# Nanobody replacements against a helical site on a DUF1844 domain protein

A glutamate gives this site its character: it places a negative charge on a helical surface that also offers tyrosines, methionines and a leucine. The target is a DUF1844 domain-containing protein from an Omnitrophica bacterium, and the binder is a nanobody, which reaches its target mainly through three loops, CDR1, CDR2 and CDR3. Structures and binding outcomes alike are computed here; nothing is measured.

Target sequence: MMDQENQKKVDENWKNQVNKEKKESVDSNDVYHQPTFSIFLSSLGMQAMIAMGKLENPLTKKSETNFEQARFLIDTLGVIEQKTRNNLNPEEKTLLEEYLYNLRMMYIELKKSTND

Starting nanobody sequence: QVQLQESGGGLVQPGGSLRLSCAASGSIPMILSMGWYRQVPGKERELVATIANSGKTNFADSARGRFTISRGNAKNTVYLQMNNLKPEDTAVYYCWSRSMTYGVEDTWGQGTQVTVSS

Structure prediction before any mutation:
């Protein structure tokens, strides 16, 4: 009972804050992009590619390799696939499958080149 | 920015064949799939065929059995082999790519005209 009341207060305050920010965004030239599942997946995929040195880090402007980070991010996408089974539309399912295929292949190829 | 360069369109008689090519260039973080759509004036652009980097293909019913799609060895080129062409295949054919950026991003070529007429 108490936990539900506190959560309701937070939910209401959040809604009010978001509505305030929407009004401010209309008065400025800032564009807010609503998050989607594909945007979420692309964020993780981009981080994995940065960790594999396939993309520059946008903050440092350098390409560096961190295999442990790359593996962790790819495995995180694997957990997401497992937890979202039977709950994705066909487009989302295809996107996640292609991300995992491509990122796993990149990792395998990169490991082969550094071991050889 | 992905850039797509198409080639291979033209005029052909019914029953003939054409092969369309498309090369992707530019700054390409990861292309997920490539393919071909077509458009007849006054109608919406429609799927013809796509091929994912994994090799999975998808065909419109009108193309299945007559068209094949493949990628080059570097995976940045896509080919559409069109056989047994019919007048209803007349359209502008657009190369299409889907890539990973800050979301799913589609890129289109300028289009190449395919005309099937006697």

Residues are numbered sequentially along each chain. The distinctive glutamate is target Glu98, with Glu97 beside it and Tyr99, Tyr101 and Asn102 close by. Binder and target each have a residue 98, so the chain is always stated for these. The starting nanobody is the first working design, and the model does not place it reliably on the target, so its contacts cannot be read.

## L32D and Y102M

The first mutant combines L32D in CDR1 with Y102M in CDR3, and the model gives it a predicted loss. The working design stays as it is. Neither version is placed with enough certainty to compare contacts. One replacement trades a nonpolar side chain for a negative charge, the other an aromatic ring for a flexible thioether. An added negative charge may suit an acidic site poorly, but the pair cannot be separated.

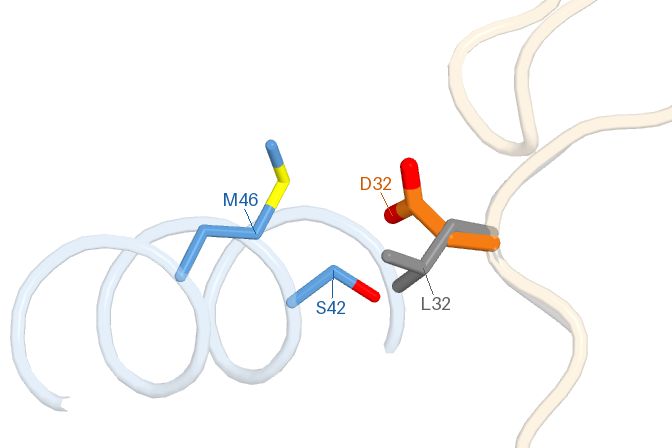
Close-up of L32D, with the old binder laid onto the new pose, the old side chain in gray, the new one in orange, and target Ser42 and Met46 in blue. Here and below, any dashes link polar atoms that lie close in one sampled model; the text goes by what most predictions agree on, which may be fewer bonds.

## S54A and V104M

With S54A in CDR2 and V104M in CDR3, the mutant is less likely to bind than the working design, by the model. Neither replacement is kept. S54A removes a hydroxyl and V104M lengthens a nonpolar side chain. With no dependable placement before or after, the contacts do not explain the result.

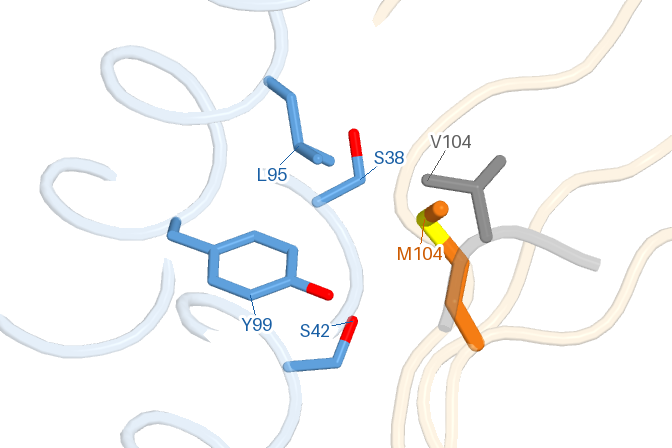
Close-up of V104M, with target Ser38, Ser42, Leu95 and Tyr99.

## S99G and D106E

S99G and D106E both fall in CDR3, and together they leave predicted binding essentially unchanged. The working design keeps Ser99 and Asp106. In the mutant, Gly99 has no lasting contact with the target, while Glu106 lies near target Glu91, which carries the same charge. D106E lengthens the side chain but keeps its negative charge, which may be why little changes.

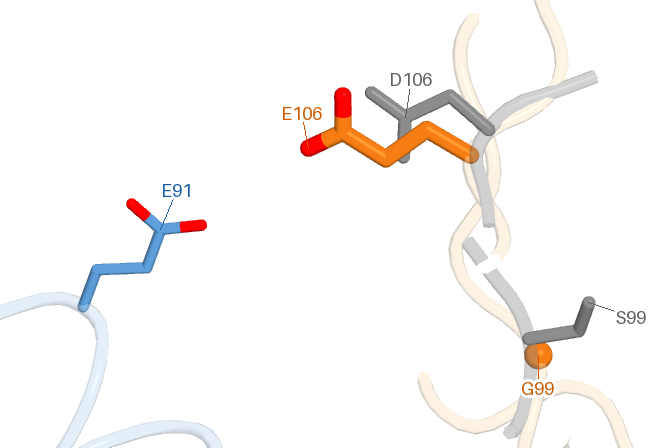
Close-up of D106E and S99G, with target Glu91.

## A52T and S54D

Here A52T and S54D change two positions in CDR2, and the outcome is a predicted loss, so both are dropped. Threonine adds bulk and a hydroxyl at position 52; aspartate adds a negative charge at position 54. That charge may be unwelcome near the target's glutamates, though the uncertain placement of both versions leaves this as an inference from charge alone.

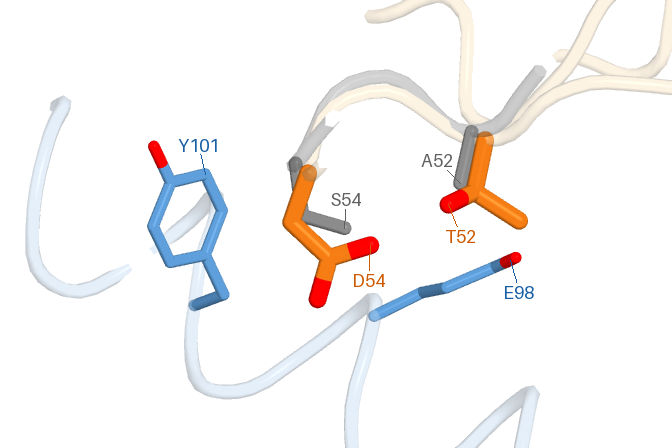
Close-up of S54D and A52T, with target Glu98 and Tyr101.

## S54G and G103N

The mutant carrying S54G in CDR2 and G103N in CDR3 is less likely to bind, by the model, and the working design is unchanged. One replacement strips away a small polar side chain; the other adds a larger polar one where there was none. No contact can be trusted on either side of the comparison, so the cause stays open.

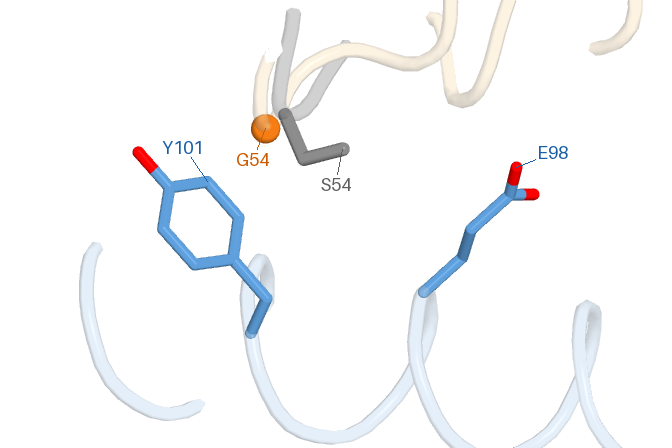
Close-up of S54G, with target Glu98 and Tyr101.

## S54I and M100I

S54I in CDR2 joins M100I in CDR3, and the model again predicts a loss against the working design, which keeps Ser54 and Met100. Isoleucine is nonpolar and branched, unlike the small polar serine and the long, flexible methionine. The models do not show which difference matters.

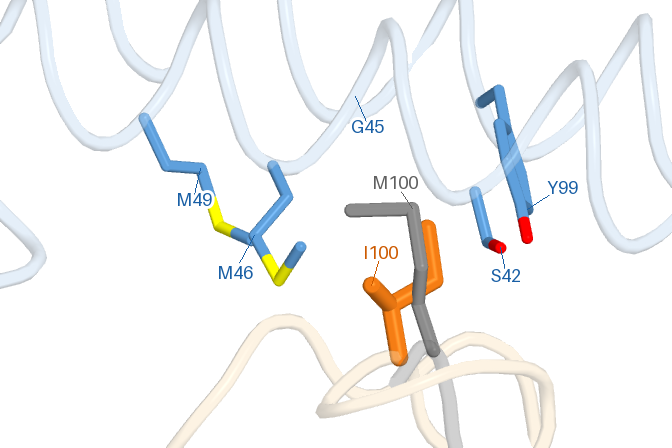
Close-up of M100I, with target Ser42, Gly45, Met46, Met49 and Tyr99.

## L32Y and M100S

L32Y brings an aromatic ring to CDR1 while M100S shortens a CDR3 side chain and makes it polar. The combination is a predicted loss and is not carried forward. Losing methionine's nonpolar surface is a plausible cost on a site with several nonpolar residues, but no reliable contact confirms it, and L32Y may share the blame.

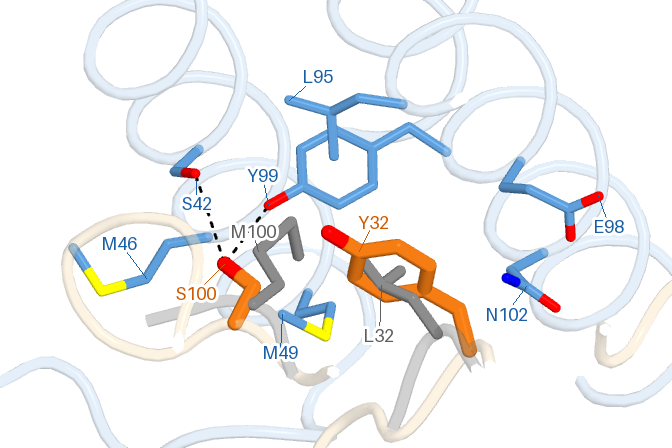
Close-up of M100S and L32Y, with target Ser42, Met46, Met49, Leu95, Glu98, Tyr99 and Asn102.

## S33A and Y102S

S33A in CDR1 and Y102S in CDR3 give a predicted gain, and both enter the working design. Some contacts can now be read. Ala33 has no lasting contact with the target, whereas Ser102 lightly touches target Ile39, Ser42 and Met46. Serine is much smaller than tyrosine, so relief of crowding in CDR3 is one possible reason. The two replacements were not tested apart.

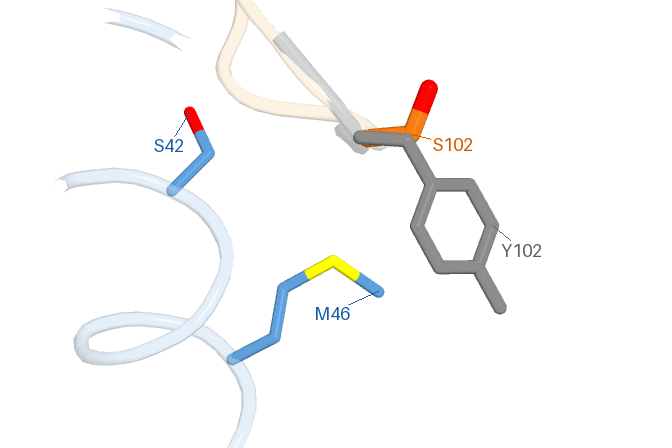
Close-up of Y102S, with target Ser42 and Met46.

## P29E, S99A and D106E

This mutant takes P29E in CDR1 with S99A and D106E in CDR3, and it is more likely to bind, by the model. All three replacements join the working design. Pro29 rests against target Met49 and Leu55; Glu29 makes only slight contact with target Met106. Positions 99 and 106 have no lasting target contact before or after.

The larger shifts are elsewhere. Met30 leaves target Asn102 for Leu55, and Leu32 settles against target Glu98 and Asn102. In exchange, Ser54 gives up a hydrogen bond to target Glu98 and Met100 moves off Ser42. The gain may therefore come from a changed pose rather than from new side-chain contacts, and it cannot be assigned to one replacement.

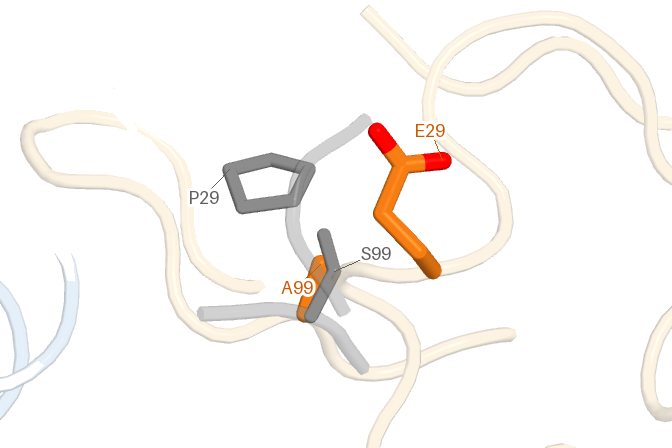
Close-up of P29E and S99A, with the old binder laid onto the new pose and no target residue close enough to be drawn.

## A33G and M100I

A33G in CDR1 and M100I in CDR3 bring a large predicted loss, and the working design keeps Ala33 and Met100. Before the change, Ala33 lightly touches target Glu98, and Met100 lies against target Met49, Tyr99 and Leu103. The mutant has no dependable placement. Isoleucine is as nonpolar as methionine but shorter and branched, so shape may matter here, although A33G could also contribute.

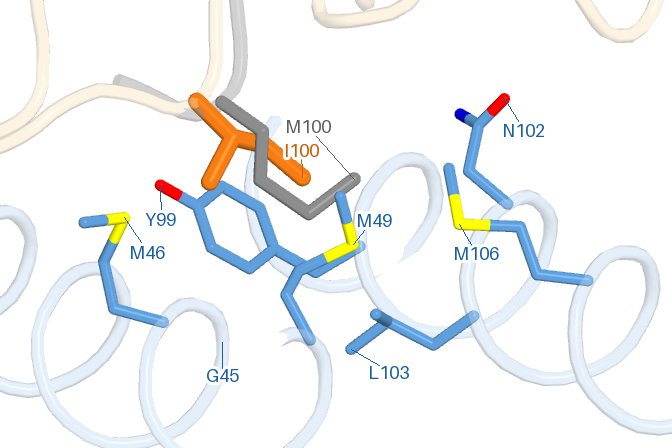
Close-up of M100I, with target Gly45, Met46, Met49, Tyr99, Asn102, Leu103 and Met106.

## N53L and R98N

N53L in CDR2 and R98N in CDR3 make the mutant far less likely to bind, by the model, so neither is retained. In the working design, Asn53 hydrogen-bonds to target Asn102 and rests against it and Tyr101, while binder Arg98 forms a salt bridge with target Glu98. Asparagine has no charge with which to keep that salt bridge, a likely part of the loss. Leucine also cannot replace the side-chain polarity of Asn53, so the shares remain unknown.

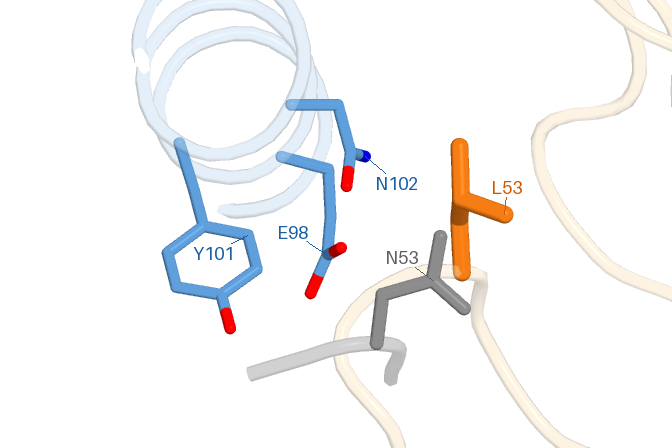
Close-up of N53L, with target Glu98, Tyr101 and Asn102.

## V104P and E105V

V104P and E105V alter neighboring CDR3 positions, and the result is a large predicted gain. Both become part of the working design. Position 104 has no lasting target contact in either version. At position 105, glutamate's hydrogen bond to target Ser42 disappears, and valine instead lightly touches target Ser38 and Leu95. Met30, in CDR1, also comes to rest against target Met46.

Exchanging a charged side chain for a nonpolar one beside Leu95 may help, but proline's stiffening of the loop could matter as much.

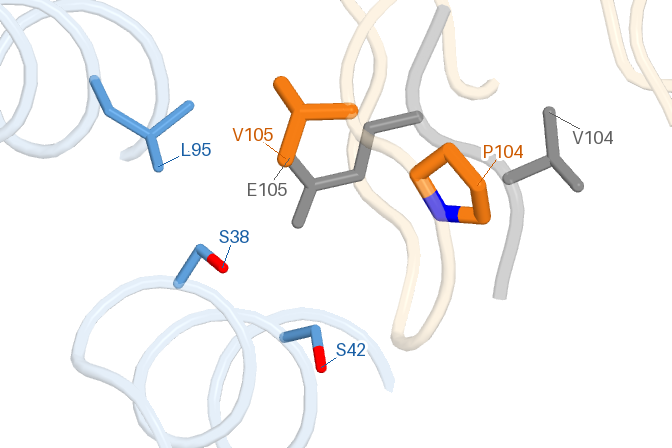
Close-up of E105V and V104P, with target Ser38, Ser42 and Leu95.

## E29D and K56Y

E29D in CDR1 and K56Y in CDR2 produce a predicted loss, leaving the working design with Glu29 and Lys56. Glu29 makes light contact with target Met49, Leu55 and Met106; Asp29 touches Lys54 in place of Leu55. Lys56 lightly touches target Glu97, and Tyr56 has no lasting contact. Losing a positive charge near that glutamate offers one reason, although the shorter Asp29 may also play a part.

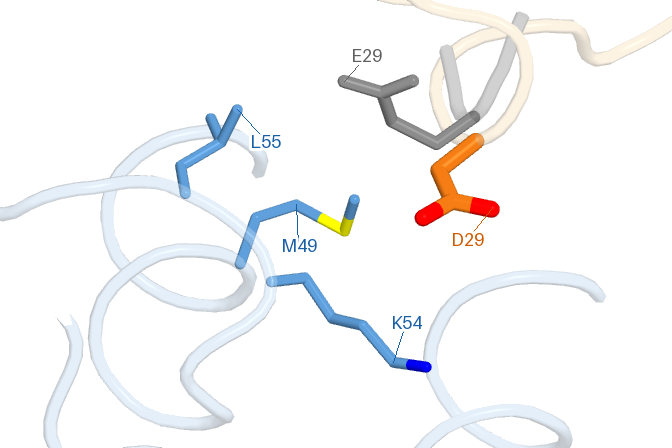
Close-up of E29D, with target Met49, Lys54 and Leu55.

## I31L, L32D and S102M

I31L and L32D in CDR1 are combined with S102M in CDR3, and the model predicts a large loss against the working design, which does not change. Leu32 sits against target Glu98, Tyr99 and Asn102; Ile31 brushes Asn102, and Ser102 brushes Ile39, Ser42 and Met46. The mutant's placement is unreliable. Asp32 would bring a negative charge towards target Glu98, a plausible source of repulsion, but three changes are entangled.

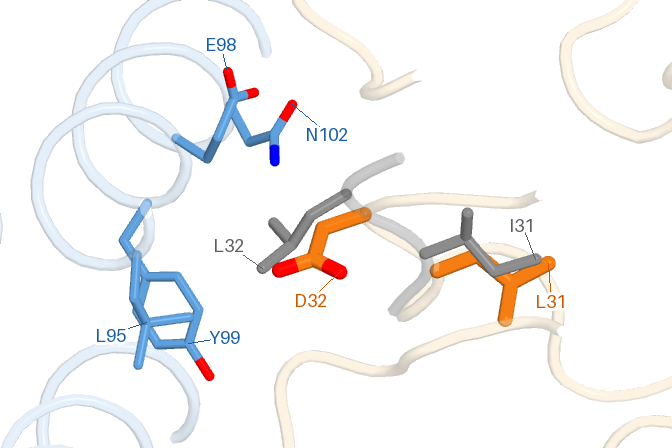
Close-up of L32D and I31L, with target Leu95, Glu98, Tyr99 and Asn102.

## L32E and M100L

With L32E in CDR1 and M100L in CDR3, the mutant is far less likely to bind, by the model. Leu32 and Met100 remain. Leu32 lies against target Glu98, Tyr99 and Asn102, and Met100 against Tyr99 and Leu103. Glutamate at position 32 would again set like charges near each other, which may explain part of the loss. M100L stays nonpolar, and its own effect is unresolved.

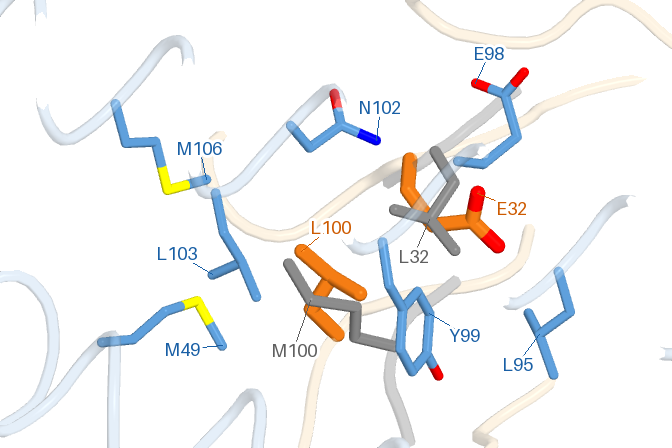
Close-up of M100L and L32E, with target Met49, Leu95, Glu98, Tyr99, Asn102, Leu103 and Met106.

## E29G, N53Y and S54I

E29G in CDR1 and N53Y and S54I in CDR2 lead to a large predicted loss, and none is adopted. Asn53 hydrogen-bonds to target Asn102 and rests against it, next to Ser54, which lies against Tyr101. Glu29 contributes only light contacts. Tyrosine and isoleucine are both much bulkier than the residues they replace, so crowding in CDR2 is a reasonable inference, not an isolated cause.

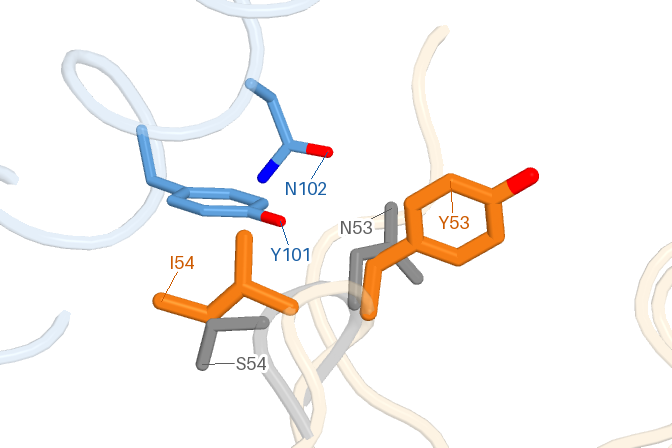
Close-up of N53Y and S54I, with the variant laid onto the earlier design's pose and target Tyr101 and Asn102 drawn.

## N53D and V105L

N53D in CDR2 and V105L in CDR3 also give a large predicted loss, and the working design holds. This time the mutant's contacts can be read. Asp53 still rests against target Tyr101 and Asn102 but loses the hydrogen bond to Asn102. Leu105 sits more firmly against Ser38 and loses its light touch on Leu95, while Met30 comes away from Leu55. The missing hydrogen bond is a plausible contributor, though the other shifts may count too.

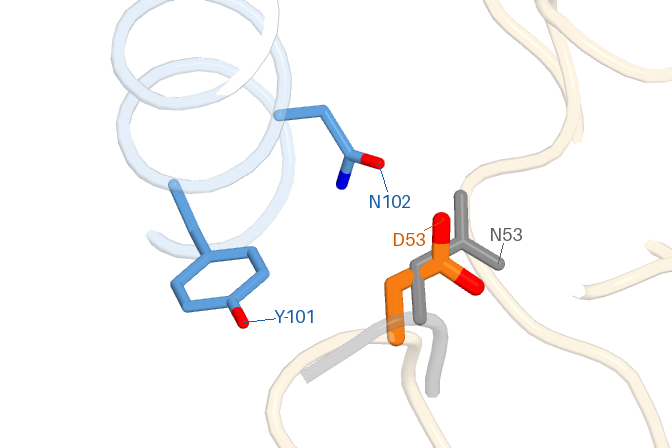
Close-up of N53D, with target Tyr101 and Asn102.

## L32F and N53H

L32F in CDR1 and N53H in CDR2 make binding far less likely, by the model, and the working design keeps Leu32 and Asn53. Those residues meet at target Asn102: Leu32 rests against it along with Glu98 and Tyr99, and Asn53 hydrogen-bonds to it. Both replacements introduce larger, aromatic side chains, which may fit poorly in this shared space. The mutant's uncertain placement prevents a closer reading.

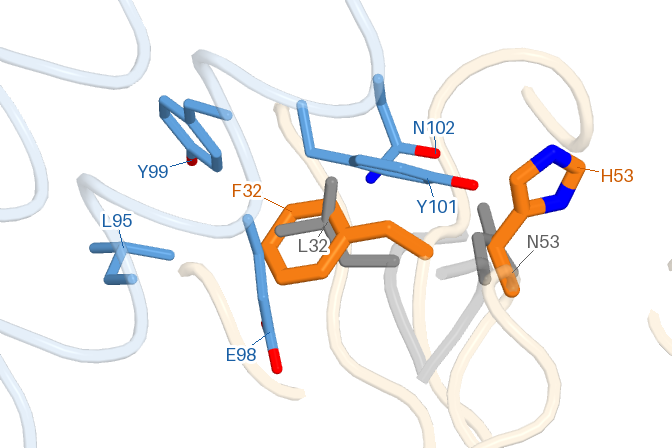
Close-up of L32F and N53H, with target Leu95, Glu98, Tyr99, Tyr101 and Asn102.

## I31R, T101I and S102Y

I31R in CDR1 joins T101I and S102Y in CDR3, and the outcome is a large predicted loss. None of the three is kept. Ile31 lightly touches target Asn102, Thr101 touches Ser38, Ser42, Met46 and Tyr99, and Ser102 touches Ile39, Ser42 and Met46. All three new side chains are larger, so crowding is possible, but no reliable pose shows which one disturbs the interface.

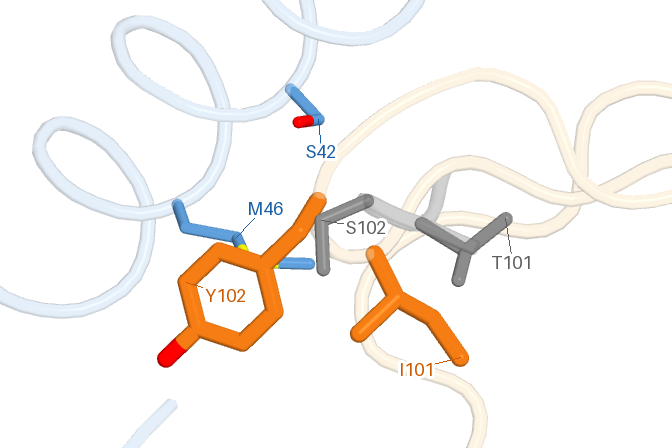
Close-up of S102Y and T101I, with the variant laid onto the earlier design's pose and target Ser42 and Met46 drawn.

## The final design

The best design overall is the one that carries P29E, S33A, S99A, Y102S, V104P, E105V and D106E. It has a large predicted gain over the starting nanobody, and its modelled interface is held with moderate confidence.

Final nanobody sequence: QVQLQESGGGLVQPGGSLRLSCAASGSIEMILAMGWYRQVPGKERELVATIANSGKTNFADSARGRFTISRGNAKNTVYLQMNNLKPEDTAVYYCWSRAMTSGPVETWGQGTQVTVSS

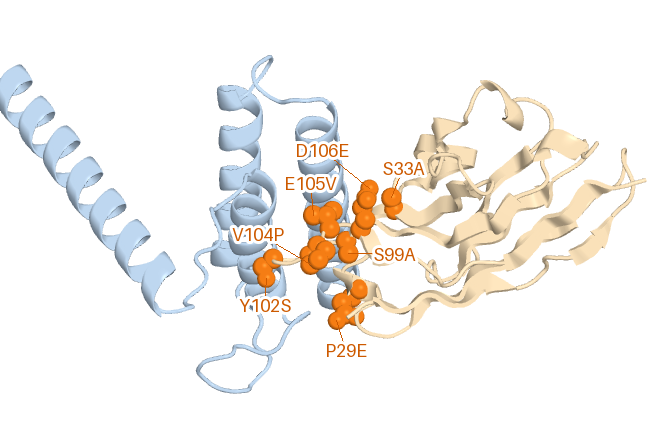
The whole final complex, with the target in pale blue, the binder in pale orange, and the side chains that differ from the start as orange spheres.

## What this target wants from a binder

The predictions favor a nonpolar CDR1 set against a mixed surface. Leu32 lies against target Glu98, Tyr99 and Asn102, and Met30 against Met46 and Leu55. Aspartate, glutamate, tyrosine and phenylalanine at position 32 all appear in predicted losses, always with another replacement. Avoiding acids there makes chemical sense beside Glu98; the case against aromatic rings is less clear.

In CDR2, the predictions favor a compact polar side chain at position 53, where asparagine hydrogen-bonds to target Asn102. Leucine, tyrosine, aspartate and histidine all accompany large losses. Ser54, against Tyr101, is best left small and polar: alanine, glycine, aspartate and isoleucine all coincide with losses, though never alone. Lys56 may help through its charge near Glu97.

In CDR3, binder Arg98 answers the site's distinctive glutamate with a salt bridge and also rests against Leu95, so a positive charge is worth keeping. Met100 covers Tyr99 and Leu103, and isoleucine, leucine and serine there all accompany losses. A small residue at position 102 looks preferable to methionine or tyrosine. The proline and valine at positions 104 and 105 are favored as a pair, with no evidence for either alone.

Gains here often arrive with shifts in pose, and most replacements were tested together. These preferences are therefore best treated as modelled guidance, to be checked one position at a time.